# A nanobody against protocadherin alpha-9

Our target was a cadherin domain of human protocadherin alpha-9: QLHYSVPEEAEHGTFVGRIAQDLGLELAELVPRLFQLDSKGRGDLLEVNLQNGILFVNSRIDREELCGRSAECSIHLEVIVDRPLQVFHVDVEVKDINDNPPVF

We began with this nanobody, numbered sequentially along its chain: QVQLQESGGGLVQPGGSLRLSCAASGSSSRILIMGWYRQAPGKQREQVATINLKGRTYYADSVKGRFTISRDNAKNTVYLQMNSLKPEDTAVYYCNASFRSIDGELGESWGQGTQVTVSS

Computed backbone of the complex, before any changes:
Amino acid sequence: QLHYSVPEEAEHGTFVGRIAQDLGLELAELVPRLFQLDSKGRGDLLEVNLQNGILFVNSRIDREELCGRSAECSIHLEVIVDRPLQVFHVDVEVKDINDNPPVF
Amino acid sequence: QVQLQESGGGLVQPGGSLRLSCAASGSSSRILIMGWYRQAPGKQREQVATINLKGRTYYADSVKGRFTISRDNAKNTVYLQMNSLKPEDTAVYYCNASFRSIDGELGESWGQGTQVTVSS
């Protein structure tokens, strides 16, 4: 099982992790093995670039919308590959950030 | 416990077309990959085409450009459009599904098979 973290309100393109490398998957096998990231209905907040195997933020993250006032906020994902069928569990913690505006 | 029901096989002349369908039922499982395999007399079962939840596909080299796999996730149904059929495509075609049960366990199901015969 892999664990990553990302700050809340992280913007599109923010690096999350080297998911293919961390799972021991070669870049060349990702497409033939039908690599997919299953968010279990949480939309396309996170995605993997199949050219470099990097997990990144695909849509701006809104911690309050995802987790409300919960102290713990994680996005639970699965990586699925075929030939042979394997499923890997991935957790991405969404870290709270300071919302206080800057003092002028 | 996913059950698979194929349809659409039959006898066709070389150069003809057939469309296979396979409906999955009997489970609240999440079906991760669906596809088609075939077995000709005296040969091993071989992968023909597979498709995942996001629509990414694989095709055997022998069918690329002639066969198209597609999936209707709302109906848990997979289709195989077979064009430009050749006698070498004669086989029993089996639907396959890889799924995750509600308890997180992985499973696999096969259909009973449907005969495709390409003969002049």

Nothing here was measured; every structure and every effect on binding is a prediction.

## CDR2 and its neighbouring loops

Once T57A was introduced, the predicted interaction strengthened. This CDR2 position only grazed target L34, whether as threonine or alanine, but binder Y58 next door now rested against target V31. Perhaps the smaller side chain let the loop settle differently. The mutant became our reference, the design on which further substitutions were made.

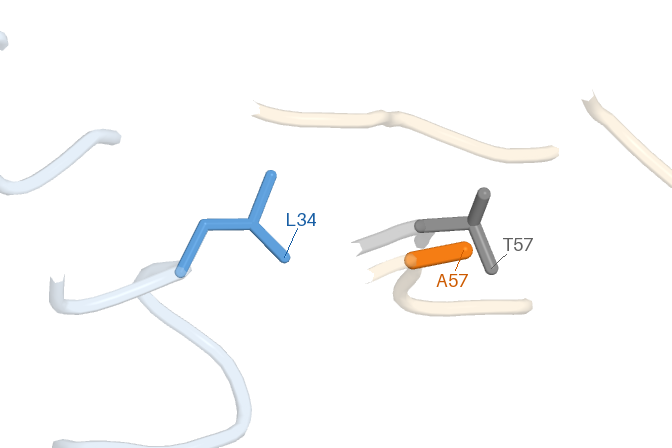
T57A beside target L34, with the old side chain gray, the new one orange and the target blue. Dashes in these pictures mark polar contacts in a single prediction; the description keeps to bonds found in a majority of the models.

With I33N/T50Y/N52Q, expected affinity fell sharply. Each new side chain found partners on the target: N33 hydrogen-bonded to Q36 and D82, Y50 leaned on L34, and Q52 bonded to the L34 and F35 backbone. Yet binder L32 lost its backbone hydrogen bond to target Q36, and binder K54 its bond to the backbone of target L37. The new polar contacts may have displaced a better arrangement.

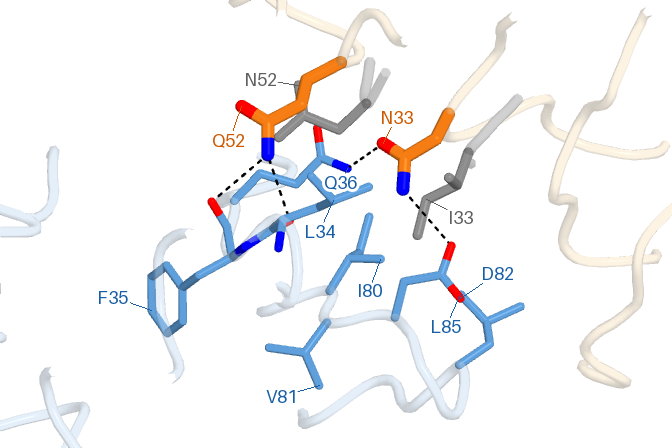
N52Q and I33N among target L34, F35, Q36 and D82.

Computed against the reference, M34R/L53I/R100L was strongly negative for binding, and no reliable pose emerged. Previously, the backbone of binder L53 had bonded to target Q36, and binder R100 had formed a salt bridge with target E78. Binder M34 had no steady contact, but this position usually faces a nanobody's core, where arginine would fit poorly. We could not single out a cause.

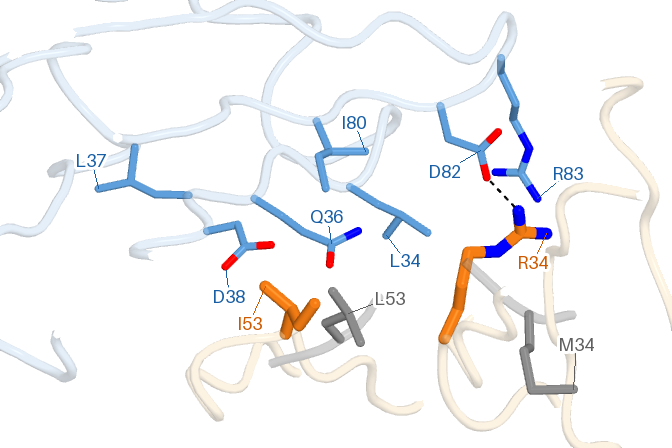
L53I and M34R, with target L34, Q36, D38 and D82.

The model said L32I weakened the interface. Isoleucine at this CDR1 position still lay against target I80, but the backbones of binder residues 32 and 53 both let go of target Q36. Binder N52 and K54 also lost their bonds to the target backbone. Branching so close to the main chain may have shifted both loops.

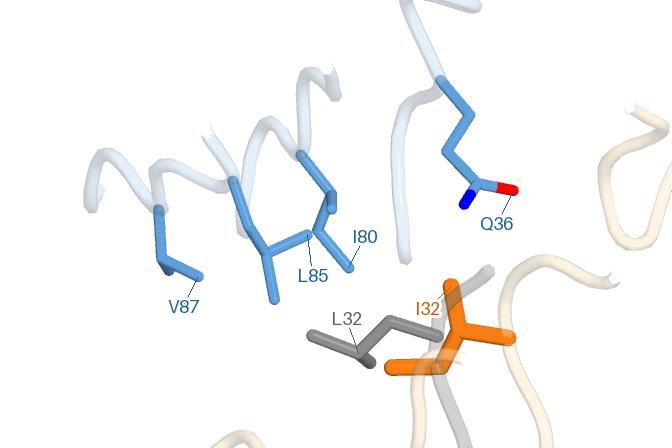
L32I near target Q36, I80, L85 and V87.

Once Y58D was in place, the predicted interaction stayed much the same, and we kept the reference. The CDR2 tyrosine had covered target V31, P32 and L34. Aspartate gave up V31 but formed a salt bridge with target R83, while binder R100 slipped off target V87. The charge pair plausibly offset the lost packing.

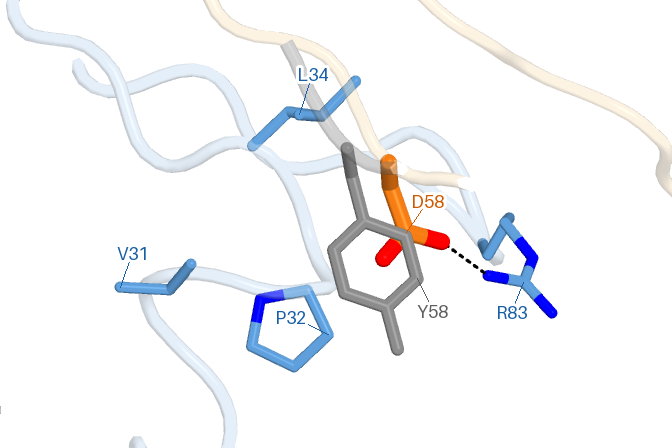
Y58D with target V31, P32, L34 and R83.

In the case of I51P, expected affinity dropped steeply. Neither side chain did more than brush the target, but binder N52 lost its hold on target L34, and binder L32 its backbone bond to target Q36. Proline restricts the main chain and removes an amide hydrogen, so it probably distorted the base of CDR2.

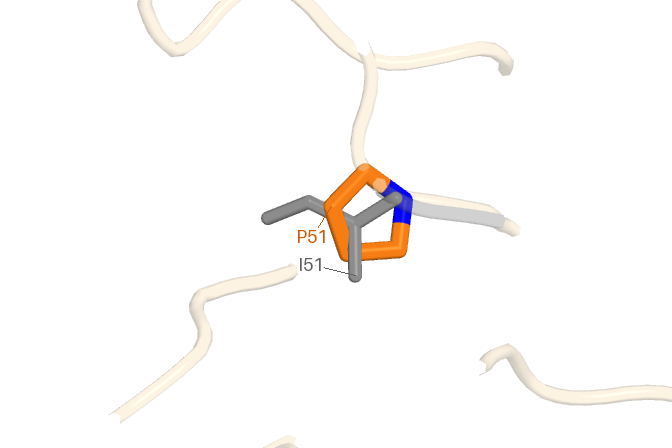
I51P, with the old binder laid onto the new pose and no target residue near enough to draw.

For N52F/L53P/R100Y, the computed outcome was heavily negative, with no trustworthy placement of the binder. Phenylalanine could not reproduce the hydrogen bond from binder N52 to the backbone of target L34. Proline altered the backbone that had engaged target Q36, and tyrosine lacked the charge that had paired with target E78. Any of these might have contributed.

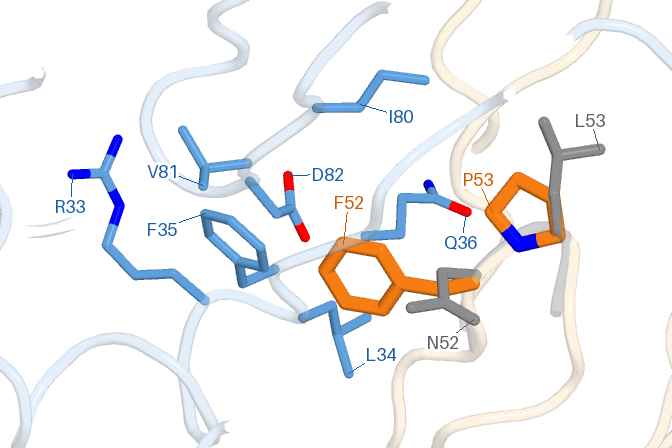
N52F and L53P laid onto the earlier pose, near target L34, F35 and Q36.

According to the model, L53N/R56K/R100Y weakened the interface. Binder N53 still bonded to target Q36, though the backbone of binder L32 no longer did, and K56 lacked the arginine's contact with target L50. In CDR3, Y100 merely skimmed target E78 and H89. Binder R30 took over the salt bridge to E78, but this and new hydrogen bonds elsewhere apparently fell short of compensating.

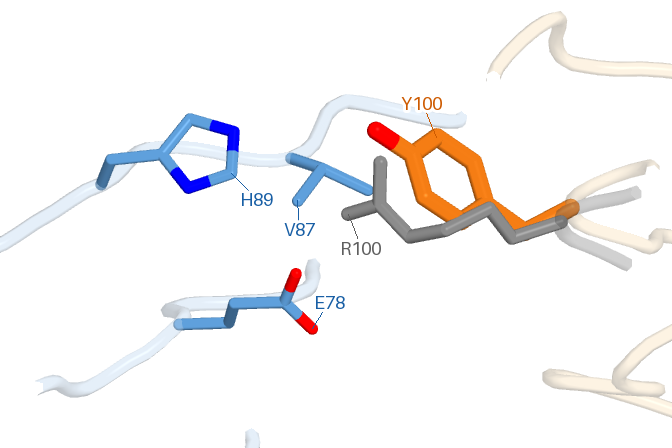
R100Y facing target E78, V87 and H89.

## Around target D82, L85 and L34

Once L106W was introduced, the predicted interaction weakened greatly. The CDR3 leucine had sat on target L85 and V87, and tryptophan reached target I80 as well. Over in CDR2, however, N52, K54 and Y58 lost contacts with target L34, L37 and V31, respectively. The bulky ring may have tilted the whole binder, so that more local contact meant a poorer overall fit.

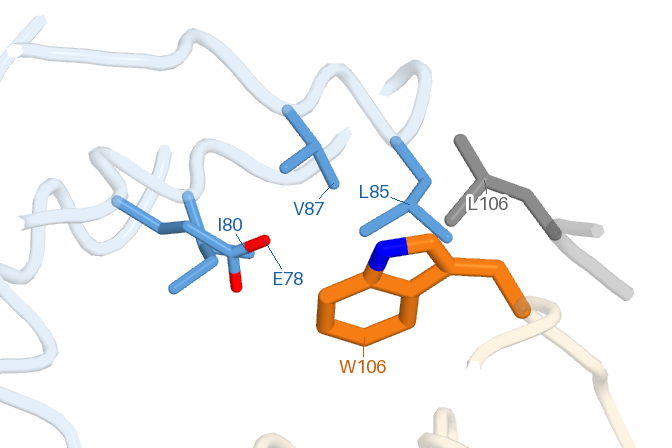
L106W over target E78, I80, L85 and V87.

With I33V, expected affinity stayed put. Valine rested against target D82 just as isoleucine had, suggesting that the extra methyl group in CDR1 mattered little. Binder R100 came near the like charge of target K40, without evident net cost. The reference kept its isoleucine.

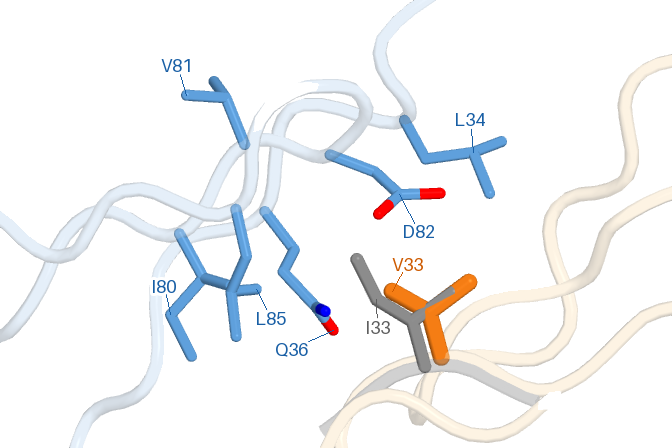
I33V beside target Q36, I80, D82 and L85.

Set against the reference, A57Y was computed to be negative for binding. The large ring hardly touched target L34, and packing was lost between binder N52 and target L34, binder Y58 and target V31, and binder R100 and target V87. New contacts with target R83 did not seem to repay this. Taken with T57A, the result suggested that a small residue suited this position.

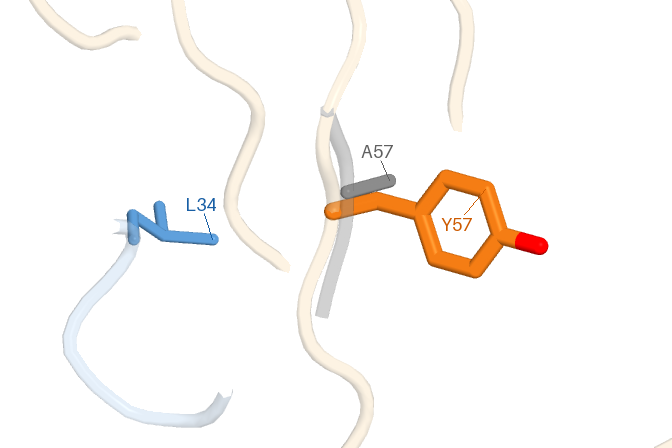
A57Y next to target L34.

The model said S98K strengthened the interface. Serine in CDR3 had touched only target L85. Lysine kept that contact and extended to target D82, lying against it and forming a salt bridge. Its hydrocarbon stem and charged tip seemed well matched to a leucine beside an aspartate. Binder L53 also settled onto target Q36, although binder Y58 left target V31. The reference now became T57A/S98K.

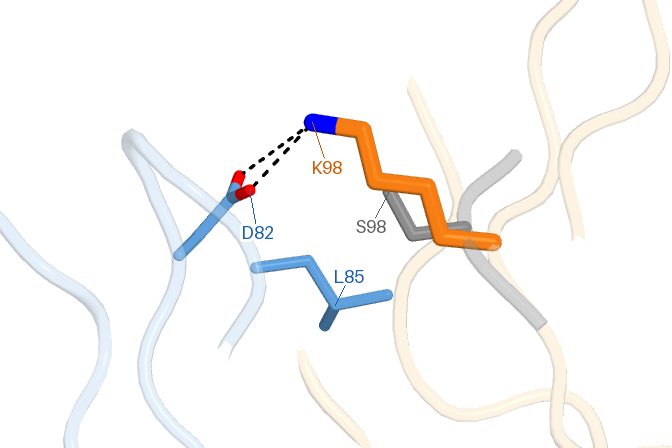
S98K with target D82 and L85.

## The target strands bearing E78 and Q36

Once M34W/A57T/R100L was added, the predicted interaction weakened. Binder residue 34 still made no lasting contact, and residue 57 still only grazed target L34. Leucine at 100 could not keep the salt bridge to target E78, which again passed to binder R30. Losing that charge and undoing T57A were both plausible costs, but we could not separate them from the effect of the tryptophan.

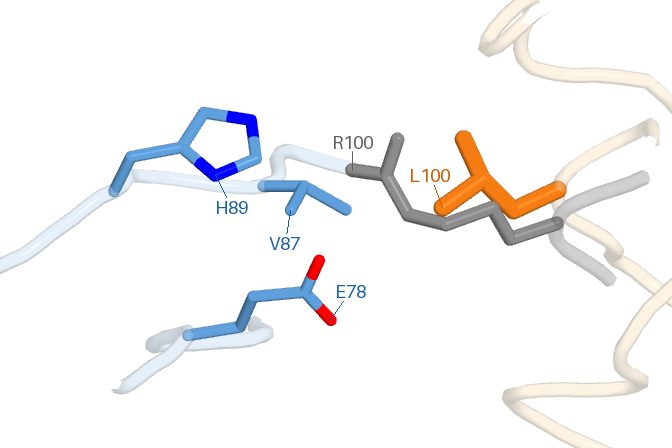
R100L near target E78, V87 and H89.

In the case of I33V/K54M/L106I, expected affinity decreased. Binder K54 had bonded to the backbone of target L37 and paired with target E47, whereas methionine simply lay against target Q36. Binder I106 held target L85 but lost V87. Since V33 still met target D82 and had been neutral alone, suspicion fell on the other substitutions.

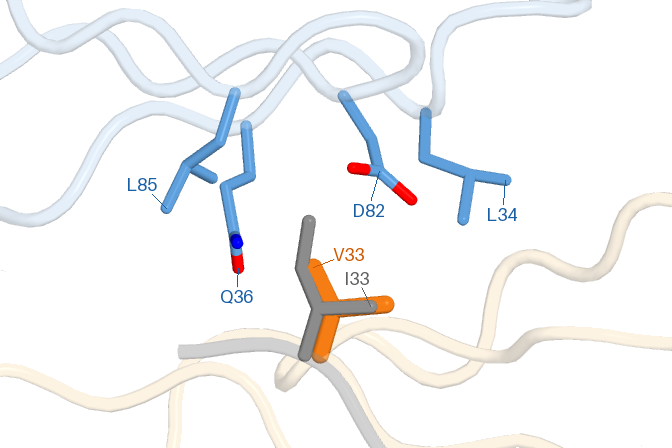
I33V among target L34, Q36, D82 and L85.

The computed outcome for L32Y/I33Q/K98E was strongly negative, and the pose was too uncertain to interpret. In the reference, binder L32 had engaged target Q36 and I80, while binder I33 and K98 both met target D82. Glutamate would probably repel that aspartate, and the CDR1 replacements may have added crowding.

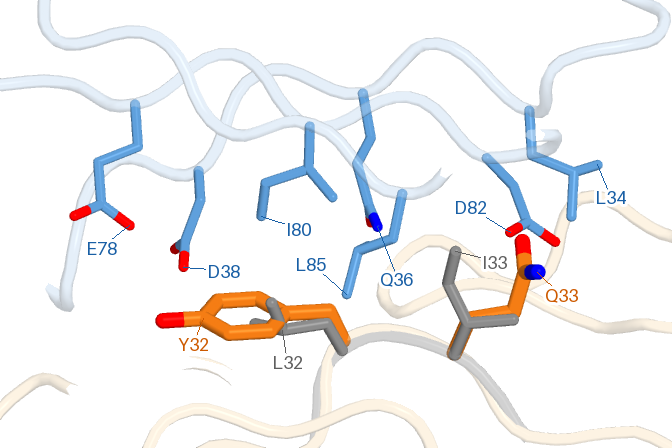
L32Y and I33Q laid onto the earlier pose, near target Q36, I80 and D82.

In the model, L32R weakened the interface severely. Arginine kept the backbone bond to target Q36 and the contact with target I80, and even formed a salt bridge with target D38. But binder R30 lost its own bridge to D38, and CDR2 loosened at target L34 and Q36. The arginine seemed to have taken a neighbour's partner while disturbing the surrounding fit.

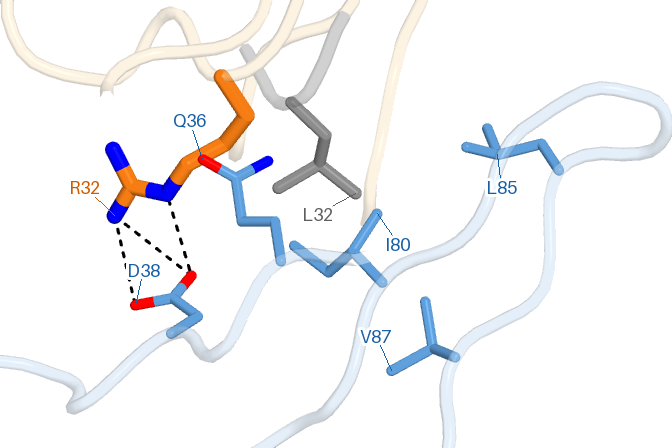
L32R with target Q36, D38 and I80.

## Target L34, R83 and their surroundings

Once N52V was made, the predicted interaction persisted about as before, and the reference stood. Valine kept the packing against target L34 and Q36 but lost the hydrogen bond to the L34 backbone, and binder K54 released target L37. Meanwhile binder R56 bonded to the backbone of target F35, and binder I33 and L53 gained packing, which may have balanced the losses.

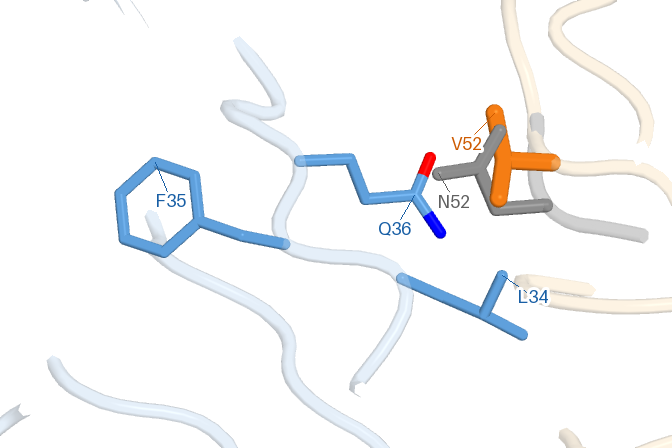
N52V against target L34, F35 and Q36.

With Y58D/R100K/S101D, expected affinity increased, and we carried all three forward. At binder position 58, a salt bridge to target R83 replaced the tyrosine's hydrogen bond and some of its packing. Binder K100 preserved the bridge to target E78 despite nearby target K40, while D101 made no steady contact. Binder R56 gained bonds to the backbone of target V31 and F35. Y58D alone had been neutral in an earlier reference, so the credit belonged to the combination.

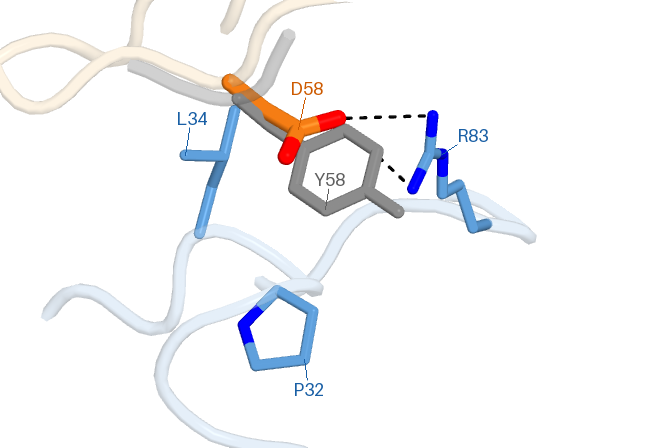
Y58D beside target P32, L34 and R83.

## The whole interface

The best design overall carried T57A/Y58D/S98K/R100K/S101D and was predicted to bind far better than the start, with a confidently modelled interface: QVQLQESGGGLVQPGGSLRLSCAASGSSSRILIMGWYRQAPGKQREQVATINLKGRADYADSVKGRFTISRDNAKNTVYLQMNSLKPEDTAVYYCNAKFKDIDGELGESWGQGTQVTVSS

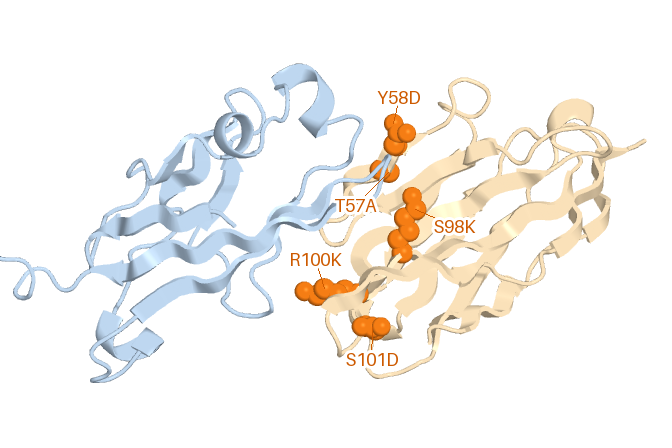
The final complex, with the target pale blue, the binder pale orange and the substituted side chains as orange spheres.

So what did this target want? The predictions favored a binder whose backbone at L32 and L53 held target Q36, with N52 and R56 bonding to the nearby target backbone. They favored moderately sized hydrophobic side chains alongside: leucine at 32 on target I80, leucine at 106 on target L85 and V87, and isoleucine or valine at 33. Valine was also tolerated at 52, and alanine did best at 57.

Around that centre, they favored complementary charges, most clearly lysine at 98 for target D82. The best design also paired binder R30 with target D38, a positive residue at 100 with target E78, and aspartate at 58 with target R83. The predictions disfavored isoleucine or arginine at 32, proline at 51, and large aromatic rings at 57 or 106. Every mutant that removed the charge at 100 also fared worse, though always in company with other substitutions.